# Shaping a minibinder against a flavodoxin domain

The target is a flavodoxin domain-containing protein from Actinomycetaceae, possibly a single domain of it.

Target sequence: MHVLSLHSSRFGHTTRIVARMADILHGQGHRVTLRPAEVMRSIGDDVDAVLIGASVRYGYYSPKLRTFTRRHAQRLNAVPTAFVGVSLSSENPARSEPMTNTYSRKFLQATPWEPTRAILLGGEIDFDLYRGLDAFVMDKILAHTGKPHGPGAKVDYTDWDKVEAFAREFAQLLTPEGEGRA

Starting minibinder: MRLTRKERRALRRLAENKAEEMGYTEAFGRRVFRRMVRKVPTLDEAIRYLSTDEAFREFLRRYPQ

This is the structural model for those sequences.
Amino acid sequence: MHVLSLHSSRFGHTTRIVARMADILHGQGHRVTLRPAEVMRSIGDDVDAVLIGASVRYGYYSPKLRTFTRRHAQRLNAVPTAFVGVSLSSENPARSEPMTNTYSRKFLQATPWEPTRAILLGGEIDFDLYRGLDAFVMDKILAHTGKPHGPGAKVDYTDWDKVEAFAREFAQLLTPEGEGRA
Amino acid sequence: MRLTRKERRALRRLAENKAEEMGYTEAFGRRVFRRMVRKVPTLDEAIRYLSTDEAFREFLRRYPQ
């Protein structure tokens, strides 16, 4: 099947997650097109499924991503879709599910798009990517939460086993059920 | 405390998001933001109160209205 894989990322970490999922889908025989979500104007008629990965900044997913999903909700809701949400807040077990995490809940409630599957994944600290007020605010939040912070701080909290397991789960929706081995 | 426009906007968002994380409304979060601006001496300390559930509970106890 043809899978359109979209990423909405400021710093490339979410893009790497989506790319790994695309590699797994490709390895199972699917054609995968990888694109930034914010430059997409339409979803091609040959697209059989859509995967959207996005990251949170200051409690929000990209407004442009929200607009895209609202504009294309009818098309998105007509095929299997996945939402992959990436944030540091997903490390807290009480906030690790799409509807218990405030950021993903607010995003999903603001769009008529209803993902077939959704997962939240831990984020990455790469402090040298933050600038200006963002760097000041993030430095204080990370310091107060006991996490690596300041110049040179870099930690990847991604559970890559979960990334791969989710991609395989999504791929099962793209394979007709009832195909026996013979 | 005195804040630039950008700092004010950032702090308001942090307060609203933290309040909602803990089961309060966004409107309650806006009231928390206003209370912080009036009563908390620095942006750094306001951010500390919004950084963990424990610190947020401490803020609510220390500044009940």
């Amino acid at each position: 099947m043809h899978v359109l894989s979209l990423h909405s990322s400021r710093f490339g970490h979410t893009t790497r997650i989506v790319a790994r999922m695309a590699d797994i889908l490709h390895g199972q025989g699917h054609r995968v097109t990888l694109r930034p979500a914010e430059v997409m104007r339409s979803i091609g008629d040959d697209v059989d499924a859509v995967l959207i990965g996005a990251s949170v900044r200051y409690g929000y997913y990209s407004p442009k991503l929200r607009t895209f999903t609202r504009r294309h909700a009818q098309r998105l809701n007509a095929v299997p879709t996945a939402f992959v949400g990436v944030s540091l807040s997903s490390e807290n077990p009480a906030r690790s599910e799409p509807m218990t995490n405030t950021y993903s809940r607010k995003f999903l409630q603001a769009t008529p798009w209803e993902p077939t599957r959704a997962i939240l994944l831990g984020g990455e600290i790469d402090f040298d990517l933050y600038r200006g007020l963002d760097a000041f605010v993030m430095d204080k939040i990370l310091a107060h939460t006991g996490k690596p912070h300041g110049p040179g701080a870099k930690v990847d909290y991604t559970d890559w086993d979960k990334v791969e397991a989710f991609a395989r789960e999504f791929a099962q929706l793209l394979t007709p059920e009832g195909e026996g081995r013979a | 405390m005195r804040l630039t426009r950008k700092e004010r906007r950032a702090l308001r968002r942090l307060a609203e998001n933290k309040a909602e994380e803990m089961g309060y409304t966004e409107a309650f979060g806006r009231r928390v933001f206003r209370r912080m601006v009036r009563k908390v001496p620095t942006l750094d300390e306001a951010i500390r109160y919004l950084s963990t559930d424990e610190a947020f509970r401490e803020f609510l106890r220390r500044y009940p209205q």

The starting design rests mainly on its first and third helices. Helix 1 runs past target Leu133, Tyr58, Tyr60 and Tyr103, and its glutamates pair with target Arg95 and Lys106. Helix 3 lies against the target from Phe136 to His144, while Asp53 on helix 4 also pairs with target Arg95.

All structures and binding effects here are computed, not measured. Each design is compared with the reference, the best design so far, and every replacement is in the binder.

## The contacts of helices 1 and 3

What does Arg48→Leu do? Arg48, on helix 3, lies against target His144. The replacement is predicted to impair binding severely, and no reliable bound arrangement emerges. Leucine may be too short or too nonpolar for this spot.

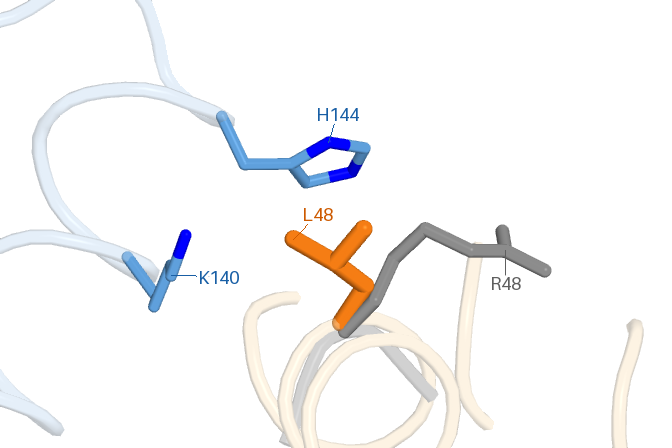
Arg48→Leu beside target Lys140 and His144, with the old side chain gray, the new one orange and target residues blue. The close-ups each come from a single predicted structure, whose polar contacts are dashed; the discussion ignores those that don't recur across predictions.

How do Glu7→Asp, Glu20→Asn, Asp44→Ser and Asp53→Glu fare together? Glu7 touches target Leu133, and Asp44 meets target Lys140 and hydrogen-bonds to His144. Glu20 and Asp53 form salt bridges with target Lys106 and Arg95, respectively. The design underperforms badly in silico, leaving its placement uncertain. Removing two charges and resizing two acidic side chains may disrupt the polar pairings, though no one replacement can be blamed.

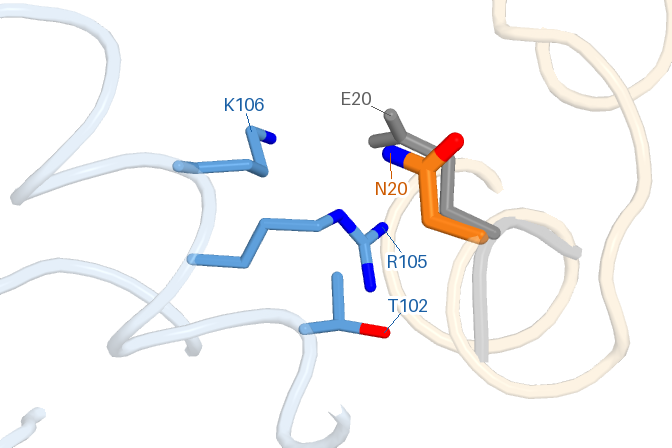
Glu20→Asn, overlaid on the earlier pose, near target Thr102, Arg105 and Lys106.

What about Glu7→Leu, Leu14→Tyr, Glu21→Thr and Leu43→Ile? Glu7 contacts target Leu133, Leu14 grazes target Val137 and Ile141, and Leu43 rests on target Phe136. Glu21 pairs with target Arg95 and hydrogen-bonds to Tyr103. The calculation strongly disfavors the set and finds no convincing complex. Altered packing or lost polar bonds could be responsible.

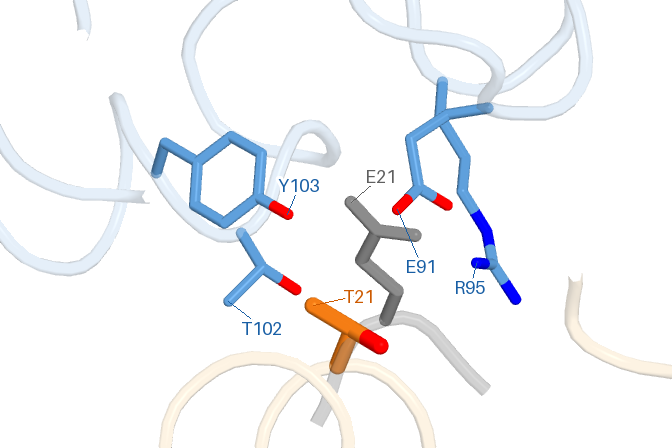
Glu21→Thr near target Glu91, Arg95, Thr102 and Tyr103.

## The patch around target Tyr58 and Leu133

What follows from Ala10→Leu and Lys39→Glu? Ala10, on helix 1, only brushes target Leu133, and Lys39, on helix 2, has no stable target contact. The pair is predicted to boost binding greatly and becomes the reference. Leu10 reaches target Tyr58, Leu133 and Val137, while Glu39 stays clear. Filling this hydrophobic patch is the likely reason, although the two replacements are not tested separately.

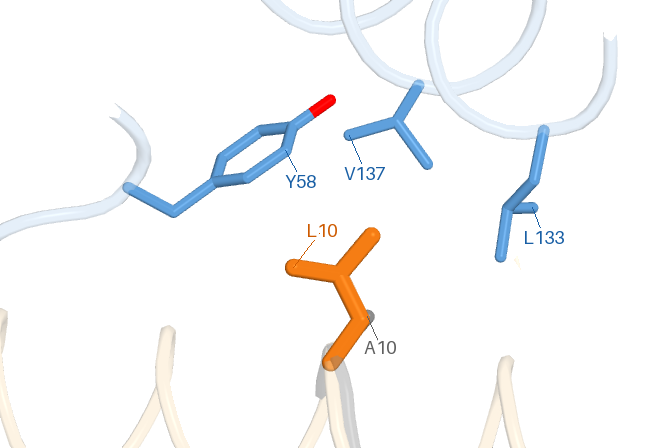
Ala10→Leu among target Tyr58, Leu133 and Val137.

What happens with Lys6→Arg, Leu10→Phe, Ala27→Arg and Pro41→Ile? Lys6 touches target Leu133, Leu10 sits in the patch, and the other two make no lasting contact. Predicted binding diminishes sharply. Arg6 gains a salt bridge to target Asp134, but Phe10 loses target Leu133, and binder Arg13 and Asn17 lose contacts with target Tyr58. The ring may fit poorly enough to shift helix 1, though the other replacements could contribute.

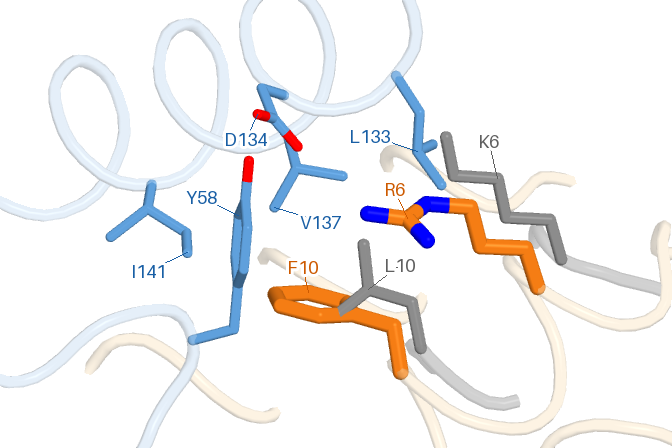
Leu10→Phe and Lys6→Arg near target Tyr58, Leu133, Asp134 and Val137.

## Around target Arg95 and Lys106

How does Glu21→Lys perform? Glu21 forms a salt bridge with target Arg95 and a hydrogen bond with target Tyr103. The reversal is heavily disfavored by the calculation. Lys21 still touches the tyrosine but sets a positive charge beside the arginine, and binder Asp53 loses its backbone hydrogen bond with target Glu91. Charge repulsion is the probable cause.

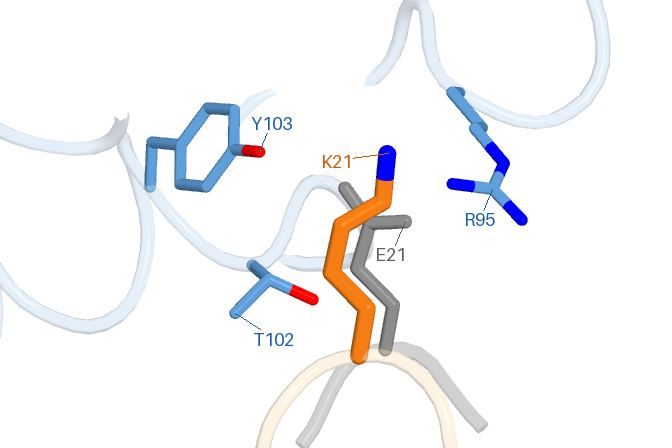
Glu21→Lys beside target Arg95, Thr102 and Tyr103.

What is the effect of Leu14→Thr with Asp53→Ile? In the reference, Leu14 lies on target Tyr58, while Asp53 pairs with target Arg95 and makes the backbone hydrogen bond with target Glu91. This design falls far below the reference in silico and has no dependable docked position. It plausibly gives up both hydrophobic packing and a charge pair.

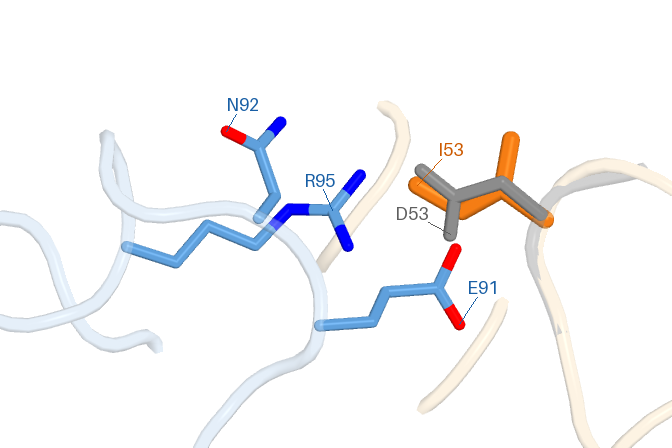
Asp53→Ile, overlaid on the earlier pose, near target Glu91, Asn92 and Arg95.

Where do Glu26→Arg and Asp53→Asn lead? Glu26, on helix 2, scarcely reaches target Lys106, and Asp53 engages target Glu91 and Arg95. A large impairment of binding is predicted. Arg26 sits near the like-charged lysine, and neutral Asn53 keeps no steady hold on the target. Either could explain the drop.

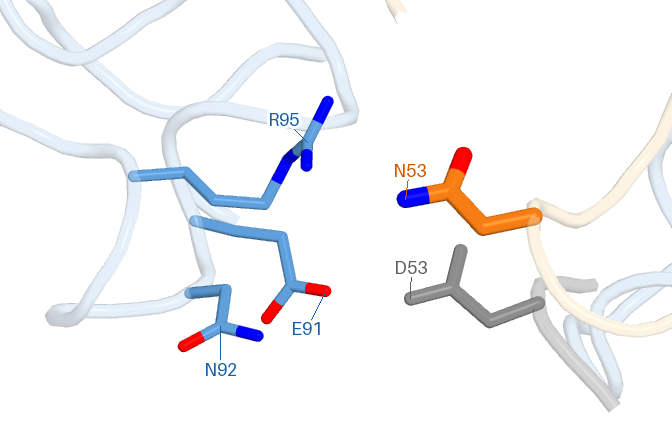
Asp53→Asn near target Glu91, Asn92 and Arg95.

And Glu26→Arg by itself? The glutamate, again, makes only glancing contact with target Lys106. This design outperforms the reference in silico and takes its place. Arg26 hydrogen-bonds to target Tyr60, which may outweigh the nearby positive charge. The comparison also points to Asp53→Asn as the cause of the previous drop, suggesting that the aspartate's charge matters.

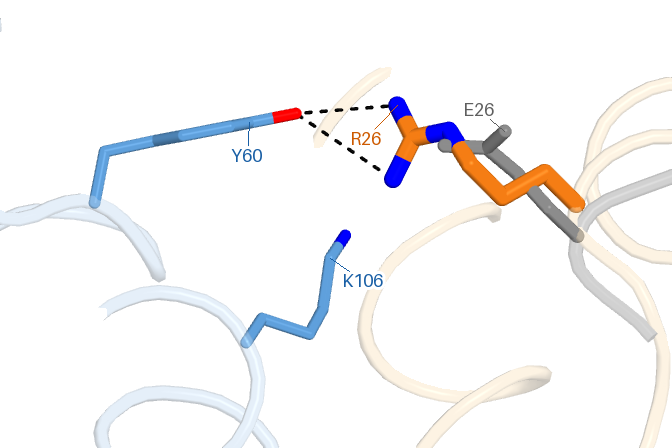
Glu26→Arg with target Tyr60 and Lys106.

## Across the contact face

What comes of Leu14→Phe, Leu43→Val, Asp53→Pro and Glu54→Gln? The leucines rest on target Tyr58 and Phe136, respectively. Asp53 pairs with target Arg95, and Glu54 skims target Glu91. The calculation disfavors this design by a wide margin and cannot place it with confidence. Proline removes the charge at 53 and may distort helix 4, but the resized hydrophobic residues are also suspects.

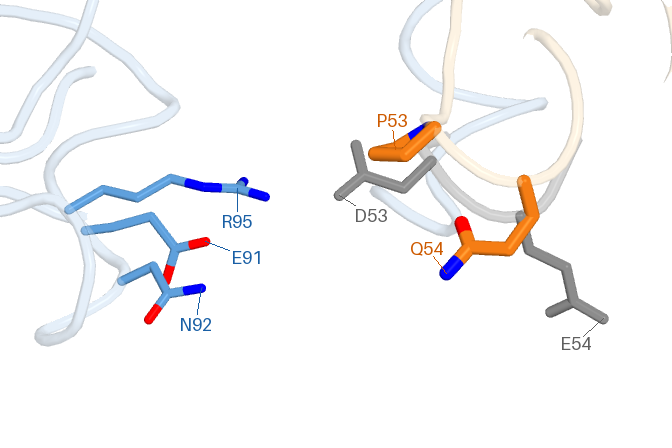
Asp53→Pro and Glu54→Gln near target Glu91, Asn92 and Arg95.

How do Glu7→Phe and Leu10→Trp affect the interface? Both original residues touch target Leu133, and Leu10 also meets target Tyr58 and Val137. The pair is predicted to diminish binding greatly. Phe7 adds target Phe136, while Trp10 reaches target Ile141 and hydrogen-bonds to Asp134 but leaves Tyr58. Binder Glu21 loses its salt bridge, Arg26 its hydrogen bond, and Ile47 its contact with target Val137. The bulky rings seem to gain local contacts by unsettling the wider fit.

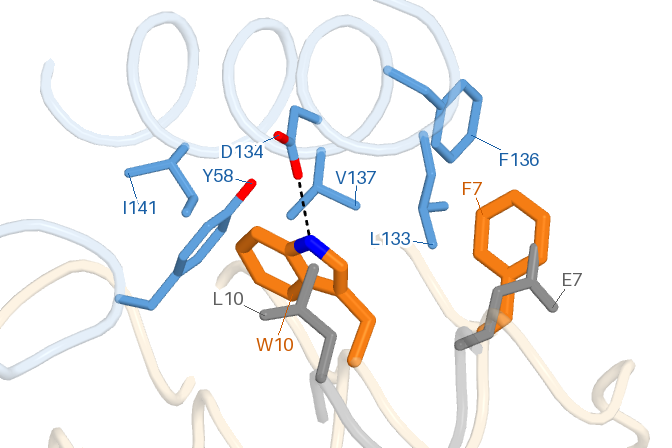
Leu10→Trp and Glu7→Phe among target Tyr58, Leu133, Asp134, Phe136, Val137 and Ile141.

What do Lys18→Glu and Ser51→Gln bring? Lys18 lies near the like-charged target Arg95, and Ser51 lightly touches target Glu91, Ile141, His144 and Thr145. The result is a steep underperformance in silico, with no trustworthy binding geometry. Glutamine may crowd the end of helix 3, or Glu18 may be repelled by target Glu91, but neither idea is tested alone.

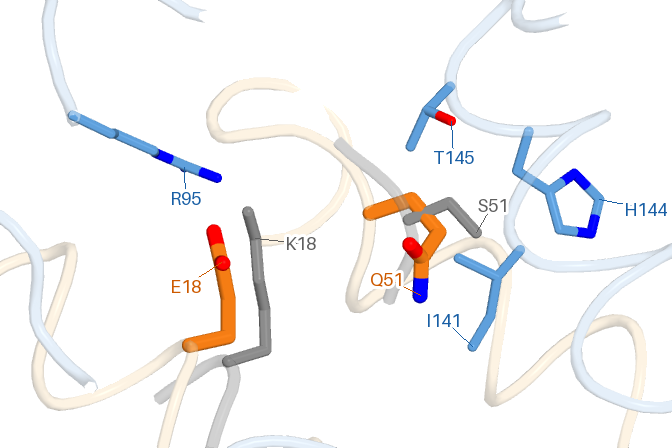
Ser51→Gln and Lys18→Glu with target Arg95, Ile141, His144 and Thr145.

## The binder's loops and the Tyr103 side of the site

Does Thr25→Asp make a difference? Thr25 sits in a loop without regular target contact. Predicted binding is essentially unchanged, so the reference stays. Asp25 is also out of reach, which probably explains the tolerance.

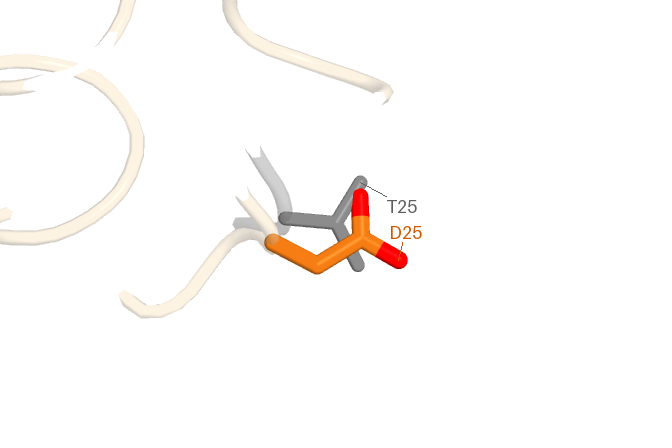
Thr25→Asp, with no target residue close enough to draw.

Does Val40→Ala matter? Val40 is another loop residue with no persistent target contact. The calculation has no real preference, and the replacement is not kept. Ala40 stays off the target. Some packing appears elsewhere and binder Glu21 loses its salt bridge, hinting that this bridge is dispensable.

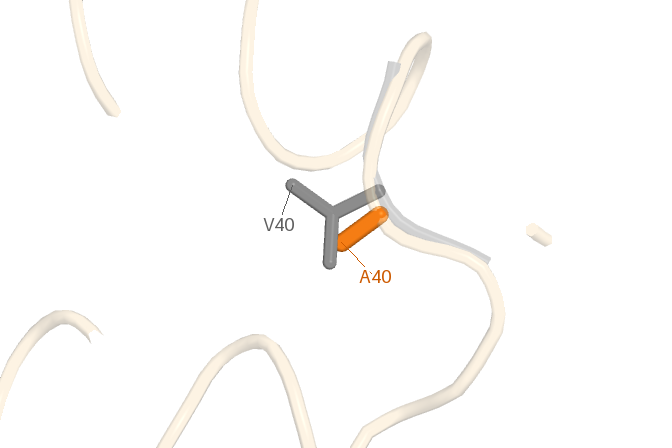
Val40→Ala, with no target residue near enough to show.

What results from Glu21→Val, Thr25→Asp, Met36→Ala and Tyr63→Phe? Only Glu21 steadily touches the target, bonding with Arg95 and Tyr103. The combination is predicted to improve binding and becomes the reference. Val21 nestles against target Arg95, Thr102 and Tyr103, while the other new residues stay clear. Nonpolar packing may make up for the lost polar bonds, though valine's share is not isolated. Binder Arg26 also loses its bond to target Tyr60, so that bond appears optional here.

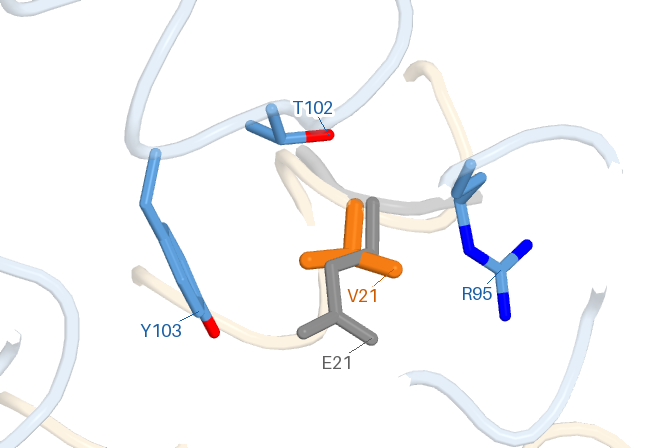
Glu21→Val against target Arg95, Thr102 and Tyr103.

## The resulting complex

The best design carries Ala10→Leu, Glu21→Val, Thr25→Asp, Glu26→Arg, Met36→Ala, Lys39→Glu and Tyr63→Phe. It far outperforms the start in silico, and its interface is modelled with confidence.

Final sequence: MRLTRKERRLLRRLAENKAEVMGYDRAFGRRVFRRAVREVPTLDEAIRYLSTDEAFREFLRRFPQ

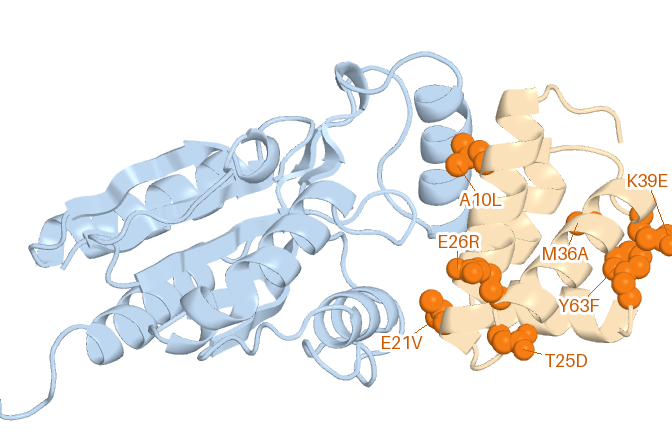
The whole final complex, with the target pale blue, the binder pale orange and side chains that differ from the start as orange spheres.

## What this target wants

The predictions favor a medium-sized aliphatic residue, leucine, at binder position 10, against target Tyr58, Leu133 and Val137. Along helix 1, Arg13 covers target Tyr58 and Tyr60, Asn17 bonds to the backbone of target Tyr58, and Glu20 pairs with target Lys106. Position 21 accepts glutamate or compact, nonpolar valine. On helix 2, arginine is favored over glutamate at 26.

On helix 3, the favored designs keep hydrophobic Leu43 and Ile47 against target Phe136, Val137 and Ile141, acidic Asp44 by target Lys140, and long, polar Arg48 on target His144. They also keep Asp53 paired with target Arg95.

The clearest things to avoid, by these predictions, are lysine at 21, leucine at 48 and loss of the charge at 53. Aromatic rings at 10 and replacements of Leu14 or Leu43 are also disfavored, though only ever in combination with other changes.